The target is FlgN protein from Bartonella.

Target sequence: MSLAEQSGEQNMASAPVVKAHINDPAARDVALARFAAVVNALEEVVDYETSALEQHQNPDYNDINARKARGLRDLNQSMTEVARYFDDSVENKVETLLNGLKKKLERNSELLKIHLEAVTELSQMMQNAAREQETDGTYDPFTVNSGQQK

Starting binder sequence: MEEEIQVLYKTALVILFYIQYFEQSRDKGDDIDPKMTKKMMKIYEIFAGNMKKSALKSLREKELN

All structures and outcomes described here are computational predictions, untested by experiment.

## Tyr9Leu and Met41Lys

On the binder's first helix, Tyr9 lay against the target's Ser109, Leu112 and Lys113; on its second, Met41 met target Asn76. The Tyr9Leu, Met41Lys mutant ranked far lower than the starting design. It had no reliable modelled pose, and neither substitution could be singled out.

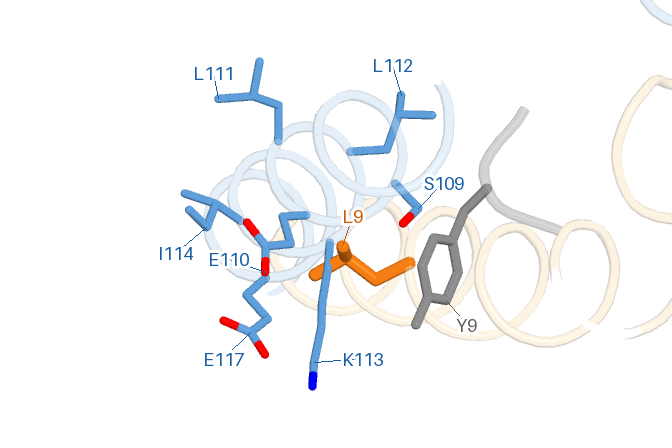
Tyr9Leu, overlaid on the earlier pose near Ser109, Leu112 and Lys113, with the old side chain gray, the new one orange and target residues blue. Throughout, dashed lines are the polar contacts of just the one model drawn; the text follows the consensus of the predictions, so the two can differ.

## Leu8Phe and Glu23Gln

Leu8Phe replaced a first-helix leucine nestled among target Glu49, Tyr61, Ile64, Asn65, Lys68 and Leu112, while Glu23Gln neutralized a salt-bridge partner of target Lys102. This mutant came out behind in the prediction. Its placement was uncertain; crowding, the missing charge or both may have been responsible.

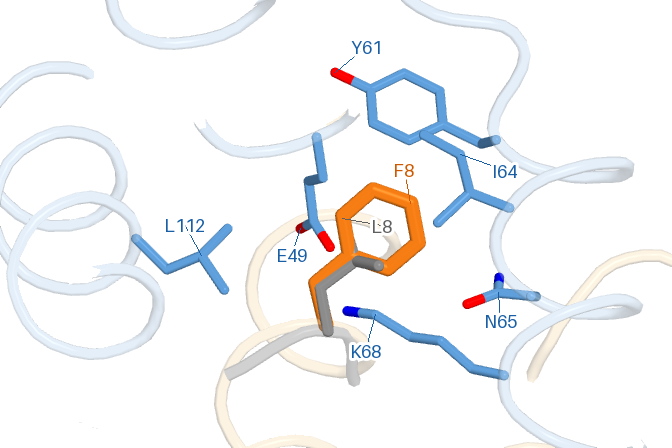
Leu8Phe among target Glu49, Tyr61, Ile64, Asn65, Lys68 and Leu112.

## Phe22Asn

Late in the first helix, Phe22 rested on target Met79, Phe86, Val94, Glu95 and Leu98. Phe22Asn ranked far lower, with no dependable pose. A small polar amide was probably a poor substitute for the ring on this largely hydrophobic patch.

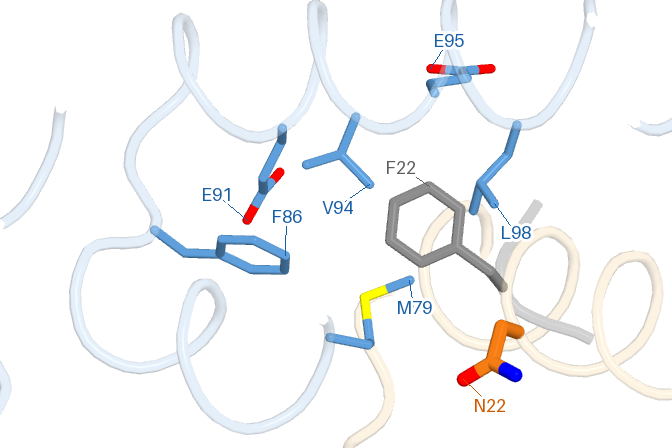
Phe22Asn beside target Met79, Phe86, Val94 and Leu98.

## Glu4Thr and Ile15Trp

The binder's Glu4 touched target Tyr61 and hydrogen-bonded to Asn62, and its Ile15 sat against target Leu42, Leu72 and Leu105. With Glu4Thr and Ile15Trp, the mutant fell far behind. No convincing pose emerged. Threonine may have been too short, or tryptophan too bulky for the leucine cluster.

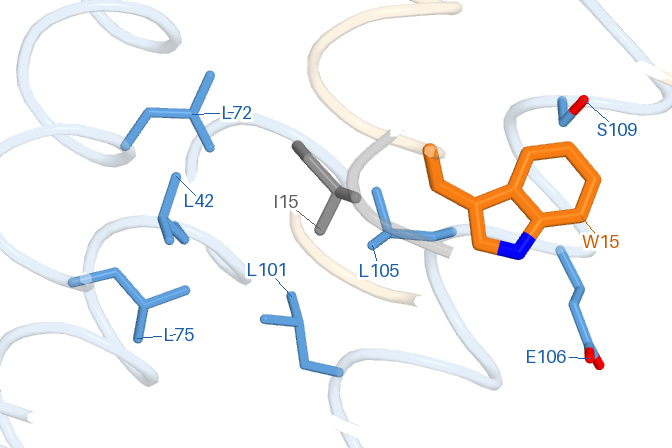
Ile15Trp near target Leu42, Leu72 and Leu105.

## Ala12Thr and Leu16Ile

Midway along the first helix, Ala12 only grazed target Lys68, Leu105, Asn108 and Ser109, while Leu16 contacted Lys102 and Leu105. The Ala12Thr, Leu16Ile mutant ranked higher and became the running best. Thr12 hydrogen-bonded to target Lys68 and packed against Leu105 and Ser109; Ile16 kept Leu105 and exchanged Lys102 for Glu106. Threonine plausibly filled spare room while offering a hydroxyl, although the credit could not be divided.

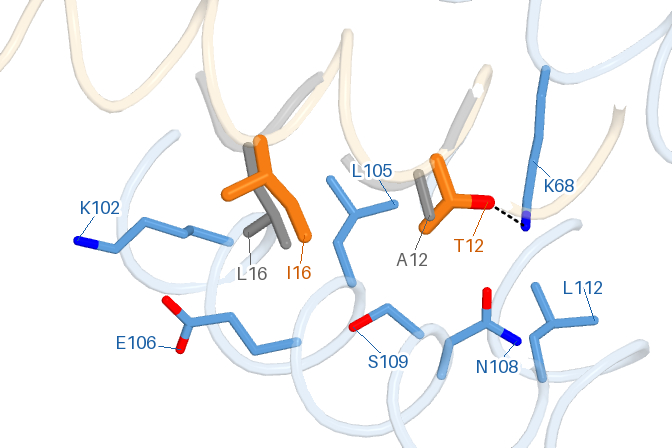
Ala12Thr and Leu16Ile with target Lys68, Lys102, Leu105, Glu106 and Ser109.

## Val7Phe and Leu13Gln

Val7Phe and Leu13Gln altered two first-helix residues that now just brushed target Asn65 and Ser109, respectively. The pair came out ahead in the prediction, and both were carried forward. Phe7 lay against Asn65, and Gln13 hydrogen-bonded to Ser109. Either of these firmer contacts could have contributed.

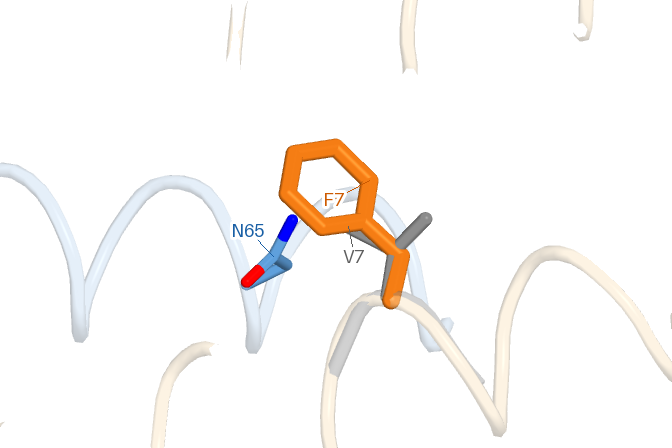
Val7Phe next to target Asn65.

## Leu8Phe and Thr12Glu

Leu8 still occupied its site around target Tyr61, Ile64 and Leu112, and Thr12 bonded to target Lys68. Combining Leu8Phe with Thr12Glu put the mutant far behind the running best, without a trustworthy pose. Phe8 had now featured in two setbacks, though never alone, and glutamate may have been too long for position 12 despite the nearby lysine.

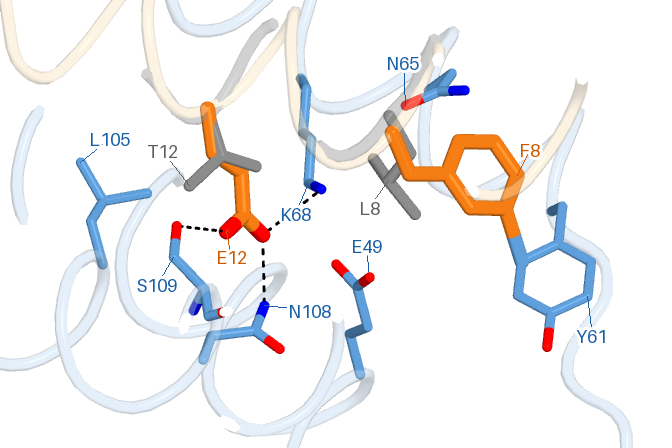
Leu8Phe and Thr12Glu near target Tyr61, Lys68, Leu105 and Ser109.

## Phe7His

Phe7His exchanged the binder ring covering target Asn65 for a smaller, more polar one. The mutant ranked far lower. His7 scarcely reached Asn65, and farther along, binder Glu23 lost its packing against target Lys102 and approached the like-charged Glu95. Position 7 seemed to benefit from a broad nonpolar face.

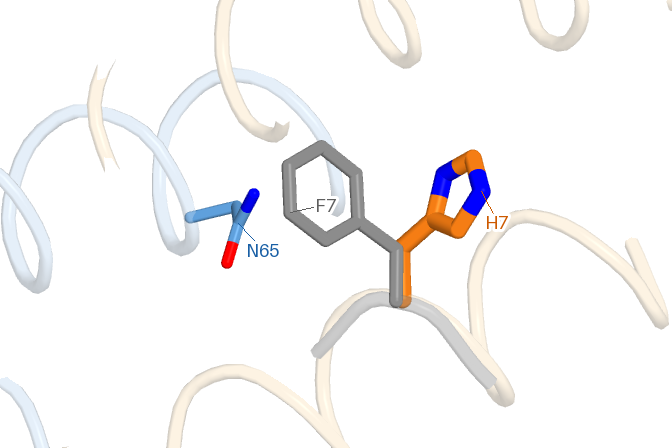
Phe7His beside target Asn65.

## Met41Lys and Tyr44Val

On the second helix, Met41 now touched target Leu72, Arg73 and Asn76, and Tyr44 touched Ala69 and Leu72. Met41Lys with Tyr44Val came out behind. Lys41 made only marginal contact with Asn76, while Val44 met Leu72 and Asn76. A positive charge near target Arg73 may have been unwelcome, as may the loss of the tyrosine ring.

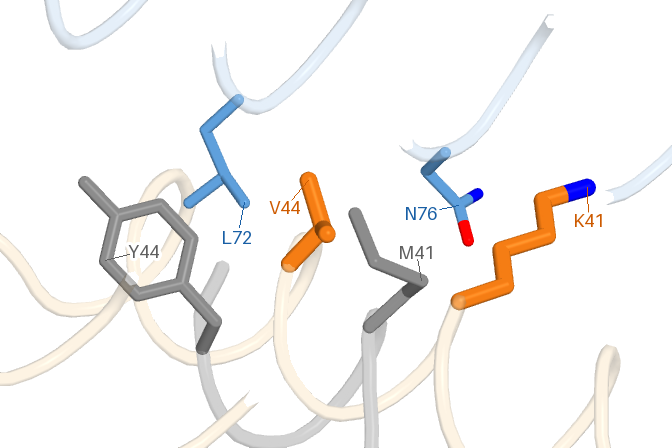
Tyr44Val and Met41Lys with target Leu72 and Asn76, the earlier binder overlaid on the new pose.

## Phe7Ala and Gln20Lys

Phe7Ala removed the ring over target Asn65, and Gln20Lys changed a first-helix residue at the fringe of target Lys102 and Glu106. This mutant ranked lower than the running best. Ala7 hardly met Asn65, Lys20 remained peripheral, and binder Glu45 lost its salt bridge to target Arg73. The result was consistent with a useful role for Phe7, without isolating it.

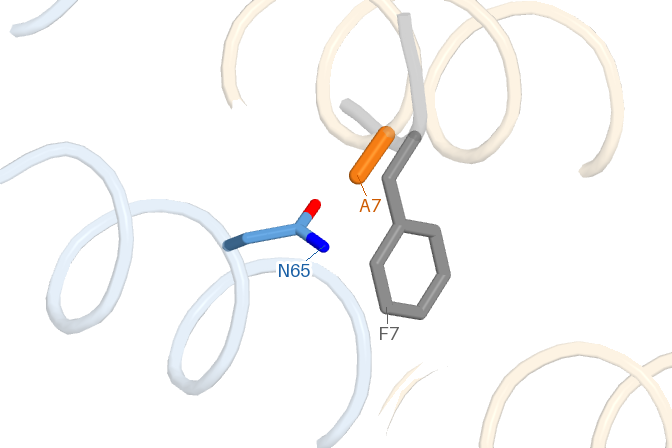
Phe7Ala next to target Asn65.

## Glu4Tyr

Near the binder's amino terminus, Glu4 hydrogen-bonded to target Asn62. Glu4Tyr came out far behind in the prediction. The tyrosine packed against target Tyr61 and Asn62 but made no hydrogen bond, and binder Leu8 lost touch with target Glu49. Added aromatic contact apparently could not replace the polar interaction.

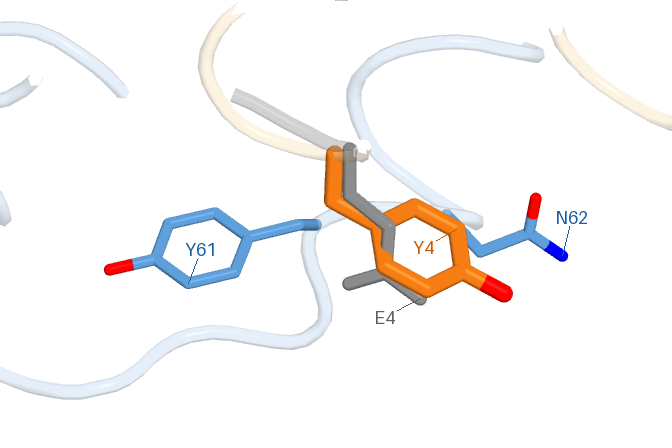
Glu4Tyr with target Tyr61 and Asn62.

## Tyr18Gln and Glu45Trp

First-helix Tyr18 rested on target Leu72 and Leu75 and hydrogen-bonded to Asn76; second-helix Glu45 paired with target Arg73. The Tyr18Gln, Glu45Trp mutant ranked far lower. Gln18 retained contact with Leu72 and Asn76 but lost Leu75 and the hydrogen bond, while Trp45 merely leaned on Arg73. Either lost polar interaction could have mattered, as could looser packing around binder Phe22.

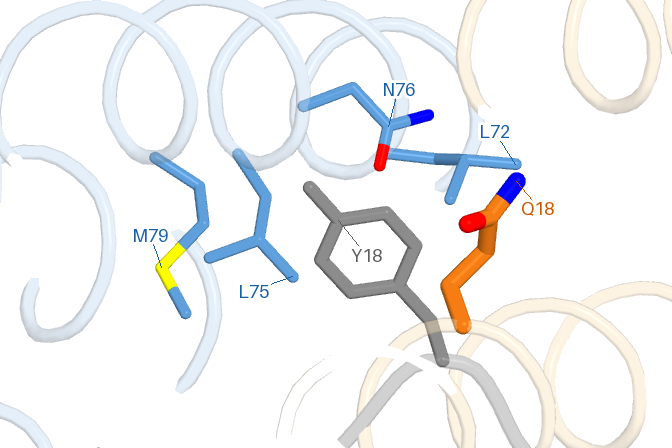
Tyr18Gln among target Leu72, Leu75, Asn76 and Met79.

## Tyr9Leu

The binder's Tyr9 still contacted target Ser109, Leu112 and Lys113. Made alone, Tyr9Leu ranked higher and gave a new running best. Leu9 kept Ser109 and Lys113 but not Leu112, and binder Gln13 lost its hydrogen bond to Ser109, so the contacts did not explain the gain. The result cast suspicion on Met41Lys in the first mutant, although the surrounding sequence had since changed.

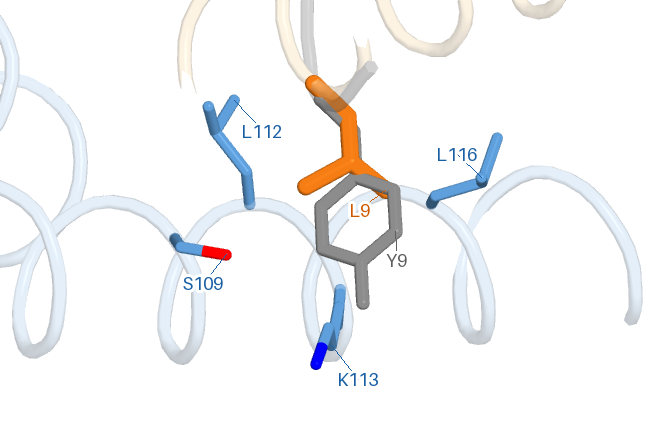
Tyr9Leu near target Ser109, Leu112 and Lys113.

## Gln6Arg and Thr11Ser

In the first helix, Gln6 lay against target Leu116, while Thr11 hydrogen-bonded to target Asn65 and packed against Lys68. Together, Gln6Arg and Thr11Ser left the mutant far behind. Ser11 bonded to both Asn65 and Lys68, but Arg6 only skimmed Leu116, and binder Glu4 lost its hold on target Asn62. The new hydrogen bonds seemingly did not offset those losses.

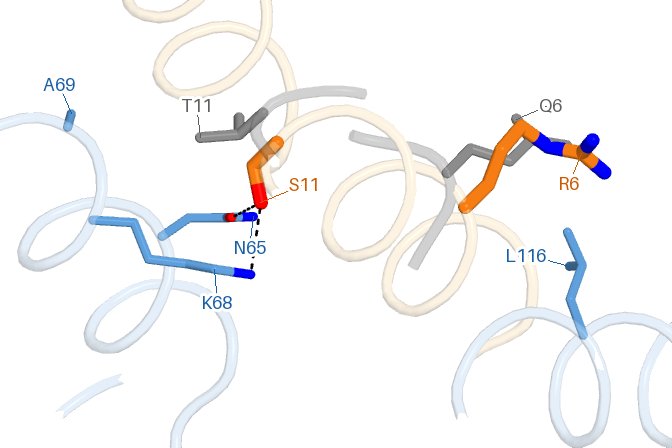
Thr11Ser and Gln6Arg with target Asn65, Lys68 and Leu116.

## Tyr18Phe

Tyr18Phe removed just the hydroxyl from the binder residue that touched target Leu72 and Leu75 and hydrogen-bonded to Asn76. The mutant ranked far lower. Phe18 packed against Leu75, Asn76 and Met79, without the hydrogen bond. Glutamine had lost the same bond, suggesting that the site called for both the ring and its hydroxyl.

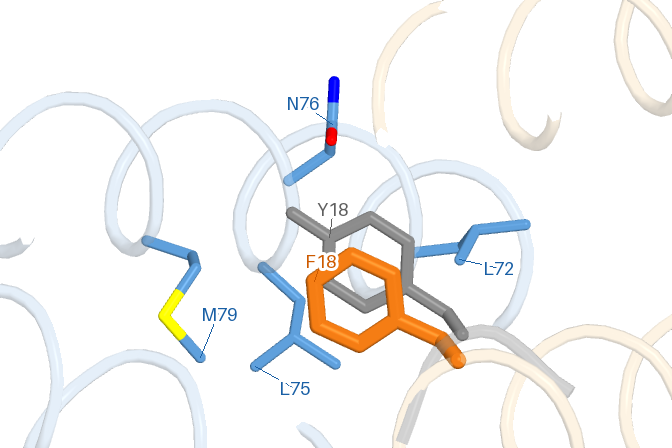
Tyr18Phe beside target Leu72, Leu75, Asn76 and Met79.

## Thr37Leu and Tyr44Val

On the second helix, Thr37 lightly touched target Asn76, and Tyr44 covered Ala69 and Leu72. The Thr37Leu, Tyr44Val mutant came out far behind. Both new residues kept the same neighbours, but binder Glu4, Phe7 and Thr11 lost packing against target Asn62, Asn65 and Lys68, respectively. The smaller valine may have let the binder shift, though it was never tried alone.

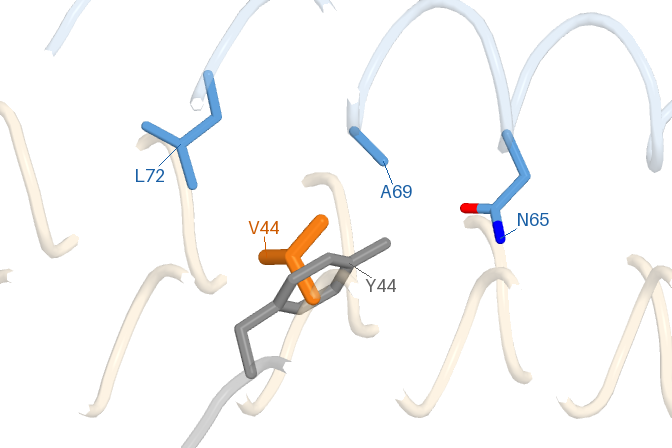
Tyr44Val near target Ala69 and Leu72.

## Leu8Arg

Leu8Arg introduced a charge where the binder's leucine sat among target Tyr61, Ile64, Asn65, Lys68 and Leu112. In the prediction, it fell far behind the running best. Arg8 formed a salt bridge with target Glu49 but no longer packed against Ile64, Asn65 or Lys68, and binder Glu4 lost its bond to target Asn62. Together with the phenylalanine mutants, this suggested a site fitted to a compact aliphatic side chain.

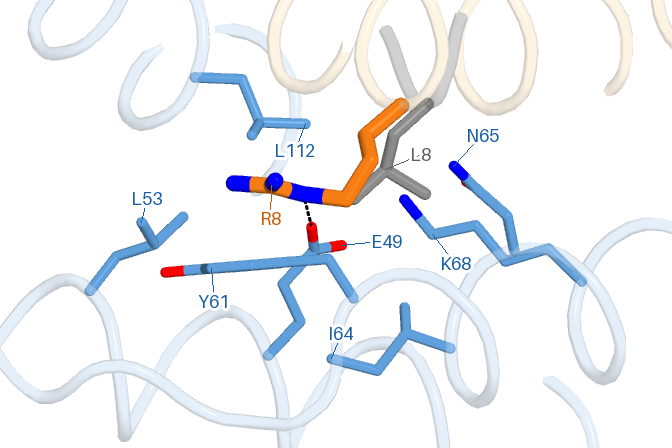
Leu8Arg among target Glu49, Tyr61, Ile64, Lys68 and Leu112.

## What the predictions favor

The best design overall carried Val7Phe, Tyr9Leu, Ala12Thr, Leu13Gln and Leu16Ile. It ranked far higher than the start, with a confidently modelled interface.

Final binder sequence: MEEEIQFLLKTTQVIIFYIQYFEQSRDKGDDIDPKMTKKMMKIYEIFAGNMKKSALKSLREKELN

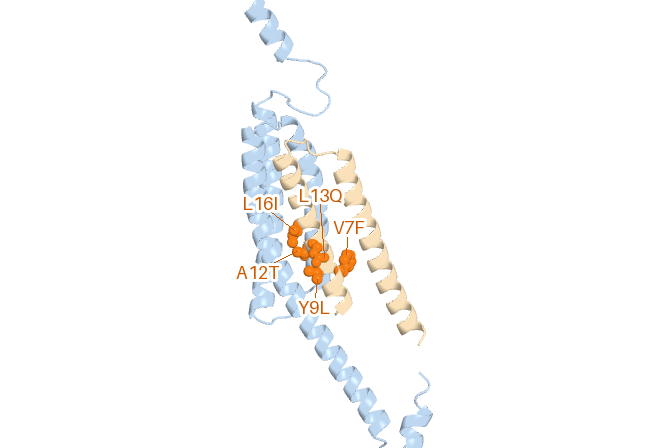
The final complex, with the target pale blue, the binder pale orange and side chains that differ from the start as orange spheres.

The predictions favor a first helix that lays nonpolar side chains along the target: Leu8 against Tyr61, Ile64 and Leu112, Ile15 against Leu72 and Leu105, and Phe22 against Met79, Phe86, Val94 and Leu98. Single substitutions also support phenylalanine at binder position 7, leucine at 9, and glutamate at 4 and tyrosine at 18 for hydrogen bonds to target Asn62 and Asn76.

Evidence is less direct for a small hydroxyl-bearing residue at binder position 12, for second-helix Met41 and Tyr44 over target Leu72, and for acidic residues at 23 and 45 facing target Lys102 and Arg73. The models argue against charge at binder position 8, a small polar residue at 22 and, more tentatively, extra bulk at 8 or 15. They also discourage giving up established packing or hydrogen bonds for a new contact: several mutants gained one and still ranked far lower.